Biochemist: The target is Mini-ribonuclease 3 from Candidatus Borkfalkia: MEEEKARRLNPVVLAFIGDAAYSLYIREKLVFASDYKTGTLQKLSSASVSAKGQAALLKNIEAKFTDTEREIFLRGRNAKKPTKSKNATVAEYNLSTGFEAVVGYLYLTGAYARLDDLLSEEQDEVRG

The starting antibody Fv, numbered sequentially along each chain, is: VH: QVQLQQSRAELARPGASVKMSCKASGYNFTSSAMQWVKQRPGQALEWIGYIPIYKGETKNNQKFKDKATLTADKSSSTAYMQLSSLTSDDSAVYYCARNFSIFDYWGQGTTLTVSS VL: DIVLTQSPAILSVTPGDSVSLSCRASQSIDIDLHWYQQRSHESPRLLITYIEILDSGIPSRFSGNGSGTDFTLNINSVETEDFGMYFCQQSSSHPYTFGGGTKLEIK

A model of the two together, with the target as the first chain:
């Protein structure tokens, strides 16, 4: 998808895509790291992809956002939302929606290398 | 364990400059930001500015624009703050603190005393 | 600049009391309000982010609430280790600003 088109999407729609993309990223990472049974994989992935898990992750990646990514994050965080998460505070849900909007944007525009750099837990050098 | 170790107390004369350090360990220094905060005795904390380590592009409180210069050395995981043209109003404890919008880990503080 | 006004300036209590500390912003700051504790002769310590999210390792007797311009830090059943200064901080716009603090002291 072209960047301009993706930027004009409703940030909640971006977060809809980002939820799935981030869930896939986490599942792939867990499968790659170990030979866990599916029940264990489901438990470990659920903690990471939850609104609470995403809000905690945000502390570590917020400084890495580009200006465009920060703009999308704030739009998603501050967007009026039709539903609430049952297992997260309003603040956690809002933060997670902002984070997932960024993930959704990068996924839809094909910026997979940038997405991997953003989500990497290892030391990141300036690569672009 | 995240740890921010600040340099020793400084004694300086008016008009001089000092450079303080904040050495980080226990986390990914390059993917974070370093904040600097001033605290005079019995007064509120004042935000000086921050440096996003990977970009190096600083943002300063306008009040400190010509007073404080923020830099970082990725290879030593150390952030620096230089204070110039010192006056007695610069006498304070200065903290470094980790991260971009919140201050989740703090150094122990560096006391600066500026006297004749 | 966004001014954060904390009240009361001093709060004298007995351990076991429950207290609420107020922070008021001069304009709306959305959820960008954070709370810190500073014990005597120590560095500040993060307690709560984004109005209500407890930082890791912070006791559940601490809680936060509020919206927009009016925010509250609650301490349910104060313990002797809780005495000290409490500051709010906003990250909604530059410059980031701190409140003047509330001193929680033993009665």
């Amino acid at each position: 998808m072209e960047e301009e088109k993706a930027r004009r999407l409703n940030p909640v729609v971006l977060a809809f895509i980002g939820d799935a993309a981030y869930s896939l990223y986490i599942r792939e990472k867990l499968v790659f790291a170990s030979d866990y049974k599916t029940g264990t994989l489901q438990k470990l992935s659920s903690a990471s992809v939850s609104a609470k898990g995403q809000a905690a992750l945000l502390k570590n990646i917020e400084a890495k956002f580009t200006d465009t990514e920060r703009e999308i994050f704030l739009r998603g965080r501050n967007a009026k939302k039709p539903t609430k998460s049952k297992n997260a505070t309003v603040a956690e849900y809002n933060l997670s929606t902002g984070f997932e909007a960024v993930v959704g944007y990068l996924y839809l525009t094909g910026a997979y290398a940038r997405l991997d750099d953003l989500l990497s837990e290892e030391q990141d050098e300036v690569r672009g | 364990q995240v740890q921010l170790q600040q340099s020793r107390a400084e004694l300086a004369r008016p008009g001089a400059s000092v450079k303080m350090s904040c050495k980080a360990s226990g986390y990914n220094f390059t993917s974070s930001a370093m904040q600097w905060v001033k605290q005079r005795p019995g007064q509120a904390l004042e935000w000086i500015g921050y440096i996003p380590i990977y970009k190096g592009e600083t943002k300063n409180n306008q009040k400190f624009k010509d007073k404080a210069t923020l830099t970082a050395d990725k290879s030593s995981s150390t952030a620096y703050m230089q204070l110039s043209s010192l006056t007695s109003d610069d006498s304070a404890v200065y903290y470094c603190a980790r991260n971009f919008s919140i201050f989740d880990y703090w150094g122990q503080g560096t006391t600066l005393t500026v006297s004749s | 600049d966004i001014v954060l006004t904390q009240s009361p300036a001093i709060l004298s209590v007995t351990p076991g009391d429950s207290v609420s500390l107020s922070c008021r912003a001069s304009q709306s700051i959305d959820i960008d309000l954070h709370w810190y504790q500073q014990r005597s002769h120590e560095s500040p310590r993060l307690l709560i982010t984004y109005i209500e999210i407890l930082d890791s390792g912070i006791p559940s007797r601490f809680s936060g609430n509020g919206s927009g311009t009016d925010f509250t830090l609650n301490i349910n059943s104060v313990e002797t280790e809780d005495f000290g200064m409490y500051f709010c901080q906003q990250s909604s716009s530059h410059p980031y600003t701190f409140g003047g603090g509330t001193k929680l002291e033993i009665k």

Structural biologist: All the structures and binding effects here are computed estimates, and only experiments could confirm them.

Biochemist: The first step is light-chain D32N. True or false: it would cost the binder some of its binding.

Structural biologist: True, the predicted loss is large. Light-chain D32, in CDR-L1, forms a salt bridge with target R77, and the variant has no reliable pose. Asparagine is nearly the same size but neutral, so the charge is probably what matters.

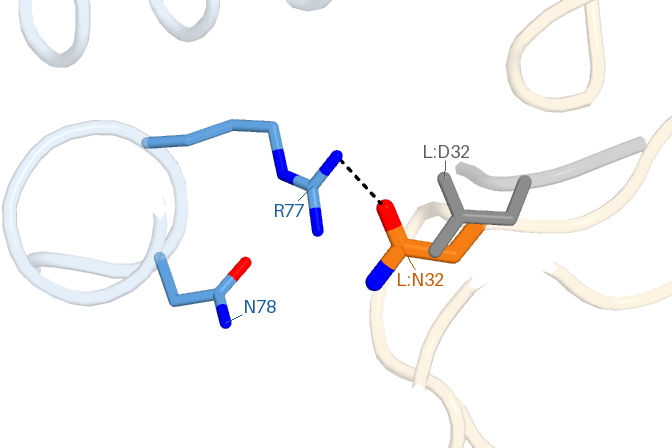
Light-chain D32N beside target R77 and N78, with the old side chain gray, the new one orange and target residues blue. The close-ups each come from a single predicted structure, whose polar contacts are dashed; the text goes by what most predictions agree on, which may be fewer bonds.

Biochemist: How should light-chain E52M rank against the running best, still the starting design?

Structural biologist: Far below it in predicted binding. This CDR-L2 glutamate rests against target T89 and A91 and hydrogen-bonds to the A91 backbone. Methionine is a poor hydrogen-bond acceptor, which may be why no convincing complex emerges.

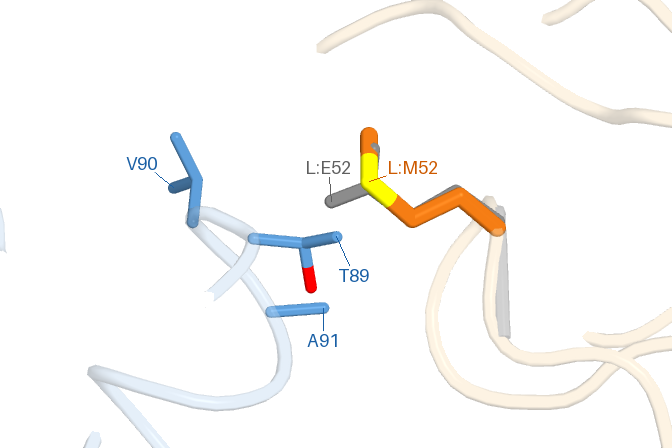
Light-chain E52M with target T89, V90 and A91.

Biochemist: How does heavy-chain K55N fare?

Structural biologist: It is predicted to fare far worse. The lysine, in CDR-H2, only grazes target D67, yet with asparagine the binder's placement becomes uncertain. So faint a contact doesn't explain so large a loss.

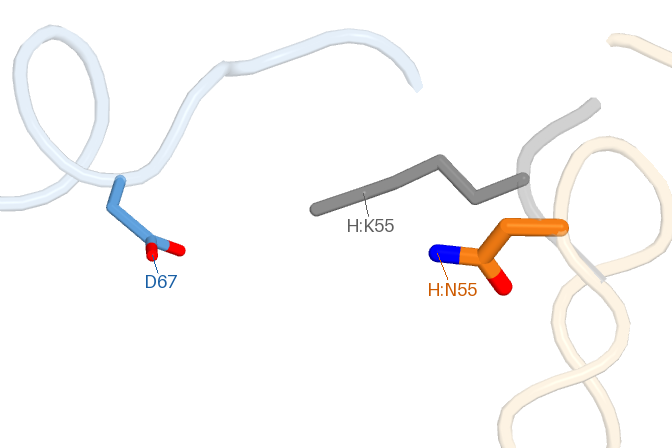
Heavy-chain K55N near target D67.

Biochemist: True or false: heavy-chain K55Y would cost some binding.

Structural biologist: False; it gains predicted binding, and the mutation is carried forward. Where lysine just brushed target D67, tyrosine lies against target K64 and hydrogen-bonds to its backbone. The ring seems to supply both a broad surface and the reach for that bond, which asparagine would lack.

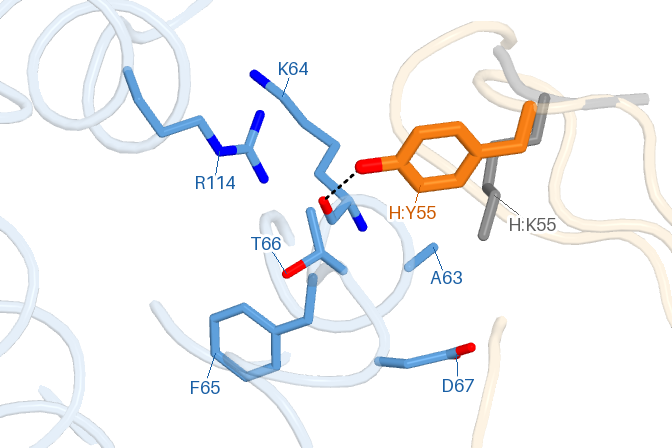
Heavy-chain K55Y with target A63 through D67 and R114.

Biochemist: Where does heavy-chain S101D rank against this new running best?

Structural biologist: Far below, according to the prediction. This CDR-H3 serine hydrogen-bonds to target E62, while the variant gives no trustworthy pose. Aspartate replaces a hydroxyl donor with a negative charge beside another carboxylate, so repulsion is a likely cause.

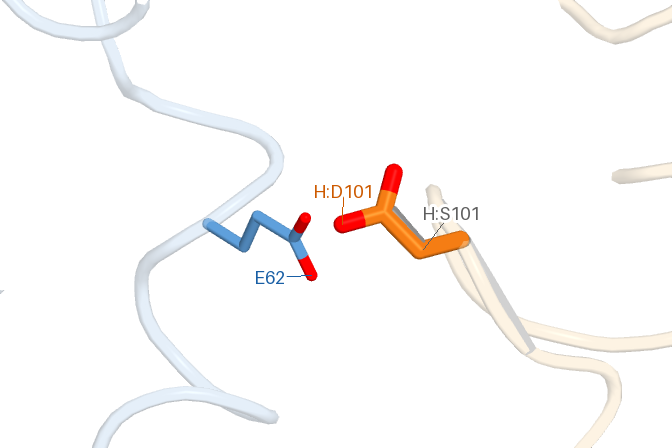
Heavy-chain S101D, laid onto the earlier design's pose, beside target E62.

Biochemist: How does light-chain Y50E do?

Structural biologist: Much worse, as modelled. The CDR-L2 tyrosine sits against target L95, and with glutamate no binding mode is well supported. A leucine offers a nonpolar surface, which presumably suits an aromatic ring better than a smaller, polar group.

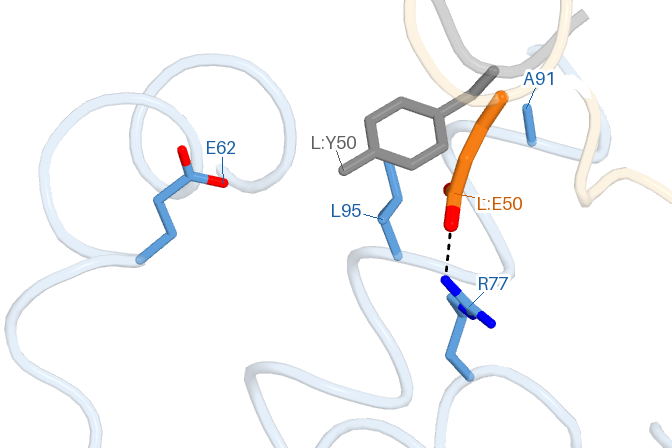
Light-chain Y50E with target E62, R77, A91 and L95.

Biochemist: True or false: heavy-chain N28Y would weaken binding.

Structural biologist: True, a great deal of predicted binding is lost. In the running best, this CDR-H1 asparagine touches target E122, in the acidic stretch near the C-terminus. The tyrosine variant cannot be placed with confidence. The ring may fit poorly there, though the original contact says little about why.

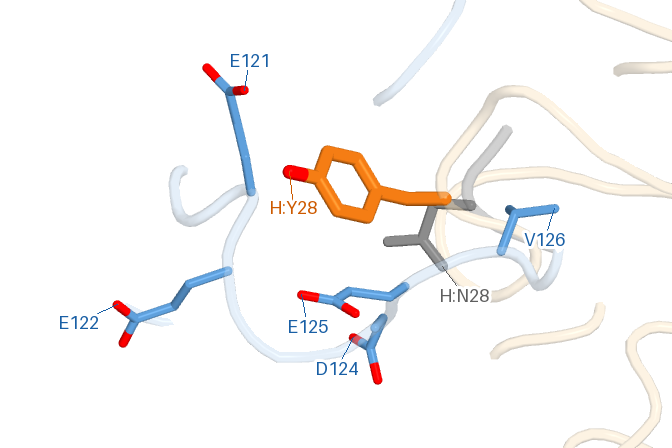
Heavy-chain N28Y near target E121, E122, D124, E125 and V126.

Biochemist: How should light-chain E52D be ranked?

Structural biologist: About level in predicted binding, so the running best keeps its glutamate. The shorter aspartate gives up the contacts with target A91, including the backbone hydrogen bond, but stays against target T89 and hydrogen-bonds to it. A carboxylate apparently can use either partner, an option methionine lacks.

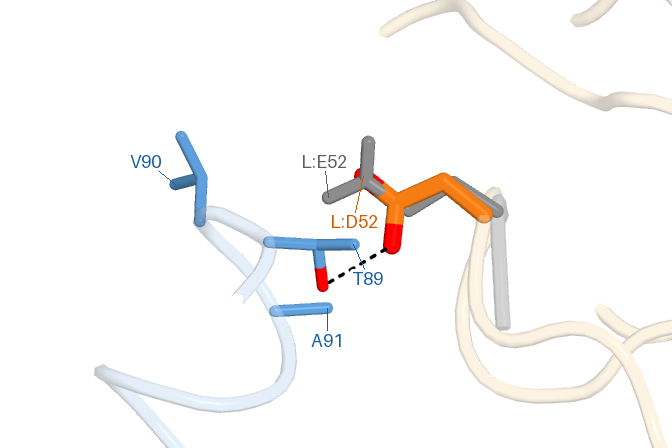
Light-chain E52D beside target T89, V90 and A91.

Biochemist: How does light-chain Y50T compare with the running best?

Structural biologist: Its expected binding is far worse. Tyrosine's contact with target L95 gives way to an unresolved pose. Threonine is neutral, so an unwelcome charge cannot account for both results at this position. Loss of the large ring is the likelier common cause.

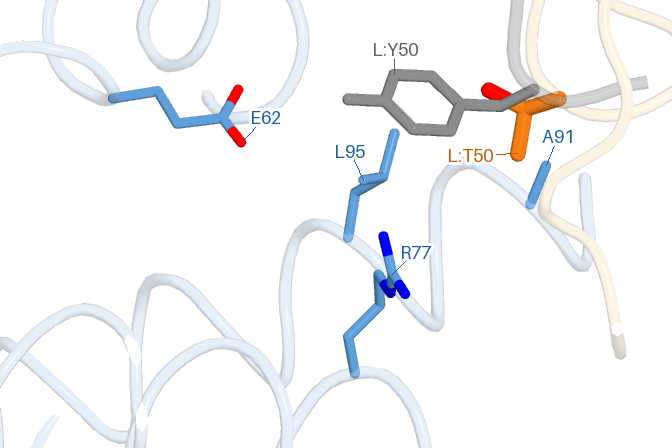
Light-chain Y50T with target E62, R77, A91 and L95.

Biochemist: True or false: light-chain D30R would cost some binding.

Structural biologist: False; predicted binding improves, and it joins heavy-chain K55Y in the running best. The CDR-L1 aspartate hardly reaches target R77 and N78, whereas arginine settles against N78. Its length probably helps, despite bringing a positive charge near R77. Elsewhere, heavy-chain N28 picks up a contact with target E125, so the gain may not be wholly local.

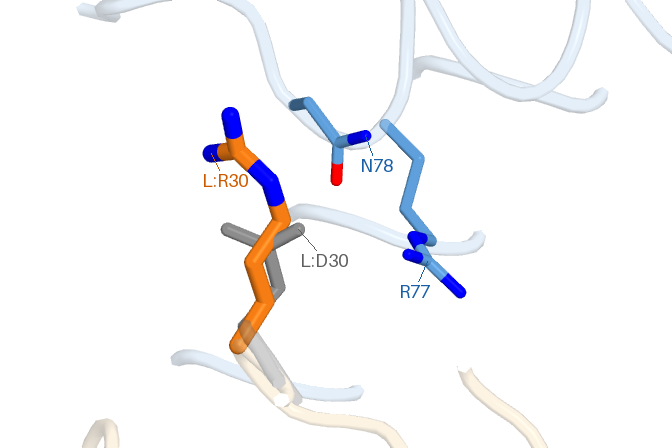
Light-chain D30R beside target R77 and N78.

Biochemist: Where would light-chain D55L rank against that design?

Structural biologist: Far beneath it in the predictions. This CDR-L2 aspartate makes a salt bridge with target K59, and the leucine variant yields no dependable complex. Leucine cannot pair with the lysine's charge, which plausibly removes an anchor.

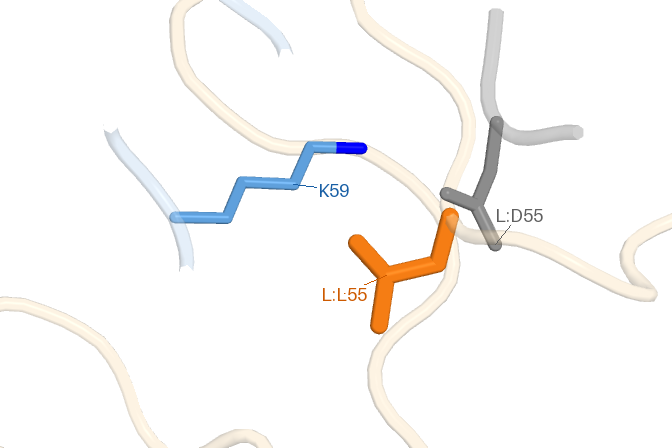
Light-chain D55L beside target K59.

Biochemist: Briefly, how does heavy-chain N28D fare?

Structural biologist: It is computed to fare far worse. The asparagine now lies against target E125, and with aspartate the pose is in doubt. An acid among the target's acids would probably be repelled. That cannot explain the tyrosine result, so the position may need a side chain that is both small and neutral.

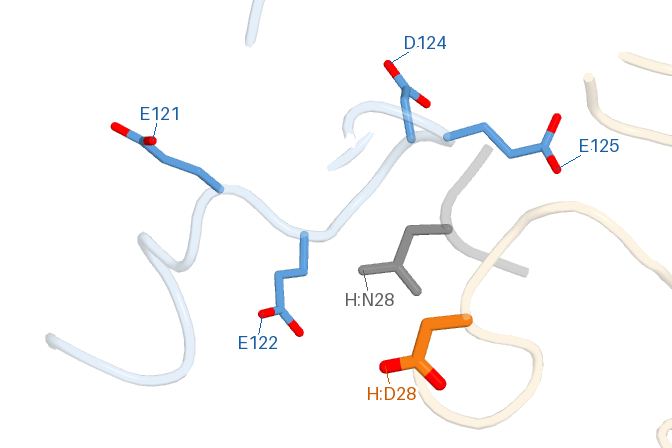
Heavy-chain N28D near target E121, E122, D124 and E125.

Biochemist: True or false: light-chain E52L would give up some binding.

Structural biologist: True, and the predicted drop is steep. Glutamate touches target T89 and hydrogen-bonds to the A91 backbone, while leucine leaves no credible pose. Both nonpolar replacements do badly and aspartate holds level, which suggests this loop-to-helix junction needs a hydrogen-bond acceptor.

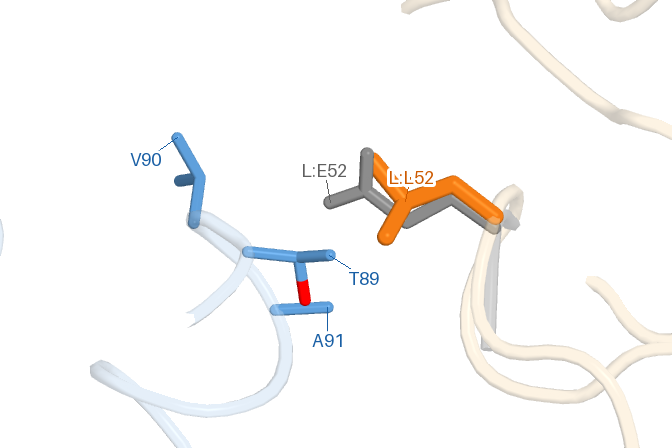
Light-chain E52L, laid onto the earlier design's pose, with target T89, V90 and A91.

Biochemist: How should heavy-chain F100R rank?

Structural biologist: Below the running best in modelled binding. The CDR-H3 phenylalanine nestles against target E62, A63 and R70; arginine trades that for a hydrogen bond to the target F65 backbone. Other hydrogen bonds appear, from heavy-chain R98 to target N60, heavy-chain S101 to target R70, and light-chain E52 to target T89.

However, heavy-chain Y54 loses its contact with target K64 and its hydrogen bond to target D117, and heavy-chain N28 leaves target E125. The new bonds seem not to repay the loss of the ring and these more distant contacts.

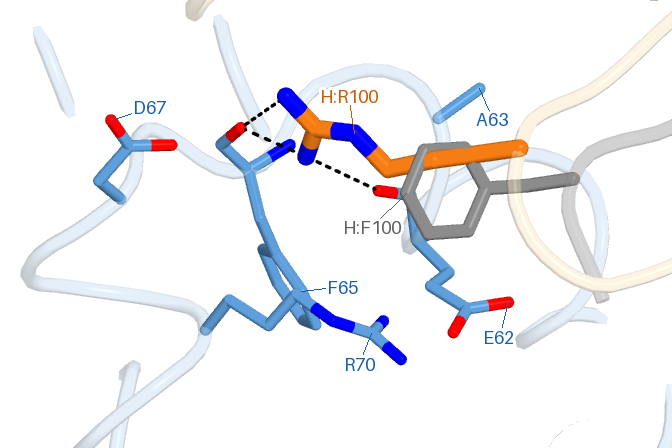
Heavy-chain F100R with target E62, A63, F65, D67 and R70.

Biochemist: How does heavy-chain I102S fare against the running best?

Structural biologist: About equally in predicted binding, so the isoleucine stays. It leans on target K59 from CDR-H3, while serine makes no lasting contact with the target. Heavy-chain N28 also shifts from target E125 to Q123. The isoleucine's contact appears to contribute little, unlike the salt bridge from light-chain D55 to the same lysine.

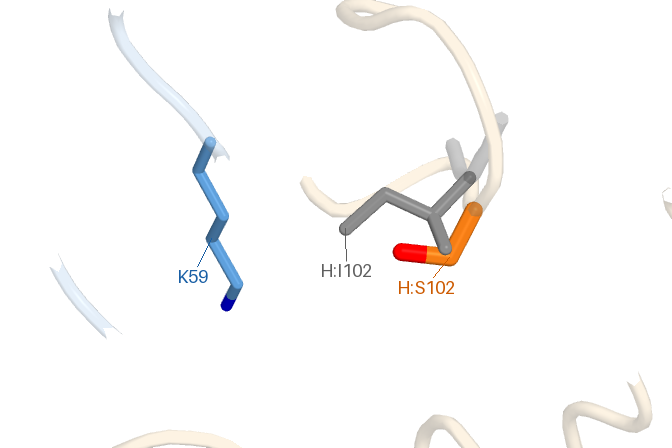
Heavy-chain I102S beside target K59.

Biochemist: True or false: heavy-chain P52I would cost some binding.

Structural biologist: False; the variant is predicted to gain binding and becomes the running best. The CDR-H2 proline only skims target A63, whereas isoleucine fits against it, a natural nonpolar match for alanine's methyl group. The backbone of heavy-chain S101 also gains a hydrogen bond to target E62, while heavy-chain N28 loses its contact with target E125. Closer packing probably helps, and removing proline may also let the loop adjust.

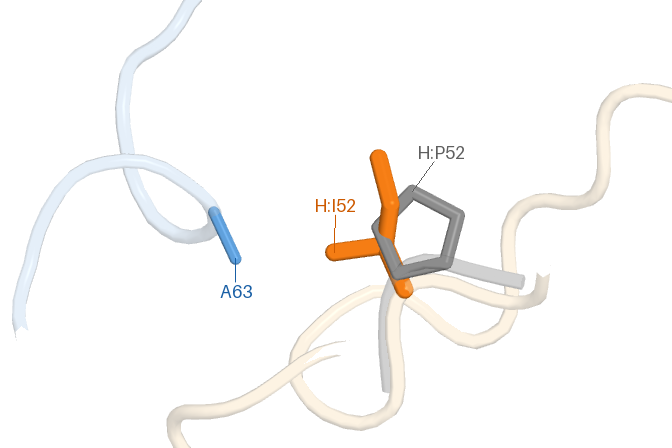
Heavy-chain P52I beside target A63.

Biochemist: Which design comes out best overall?

Structural biologist: The one carrying heavy-chain K55Y, heavy-chain P52I and light-chain D30R. Its predicted binding is far better than that of the starting design, and its interface is modelled with confidence. Its sequence is: VH: QVQLQQSRAELARPGASVKMSCKASGYNFTSSAMQWVKQRPGQALEWIGYIIIYYGETKNNQKFKDKATLTADKSSSTAYMQLSSLTSDDSAVYYCARNFSIFDYWGQGTTLTVSS VL: DIVLTQSPAILSVTPGDSVSLSCRASQSIRIDLHWYQQRSHESPRLLITYIEILDSGIPSRFSGNGSGTDFTLNINSVETEDFGMYFCQQSSSHPYTFGGGTKLEIK

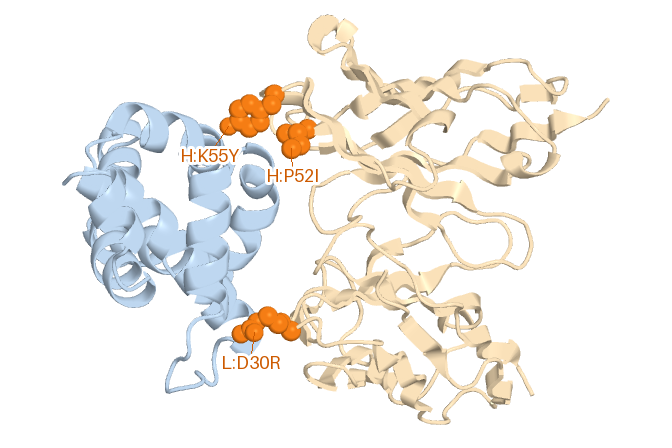
The whole final complex, with the target pale blue, the binder pale orange and side chains that differ from the start as orange spheres.

Biochemist: So what does this target want from a binder?

Structural biologist: The predictions favor acids opposite its basic residues: light-chain D32 for target R77, and light-chain D55 for target K59. They favor a carboxylate, of either length, at light-chain position 52 near target T89 and A91, and a hydroxyl donor at heavy-chain position 101 for target E62. Aromatic rings suit light-chain position 50, against target L95, and heavy-chain position 100, against target E62, A63 and R70.

The predicted gains come where a marginal contact becomes a real one: tyrosine at heavy-chain position 55 against target K64, isoleucine at heavy-chain position 52 against target A63, and arginine at light-chain position 30 against target N78. Heavy-chain N28, which hydrogen-bonds to target E121 in the final model, is best left small and neutral, while heavy-chain position 102 tolerates serine.

The predictions argue against neutralizing the salt bridges, replacing those rings, making light-chain position 52 nonpolar, shortening heavy-chain position 55 to asparagine, or placing acids beside target E62 and the acidic C-terminal stretch.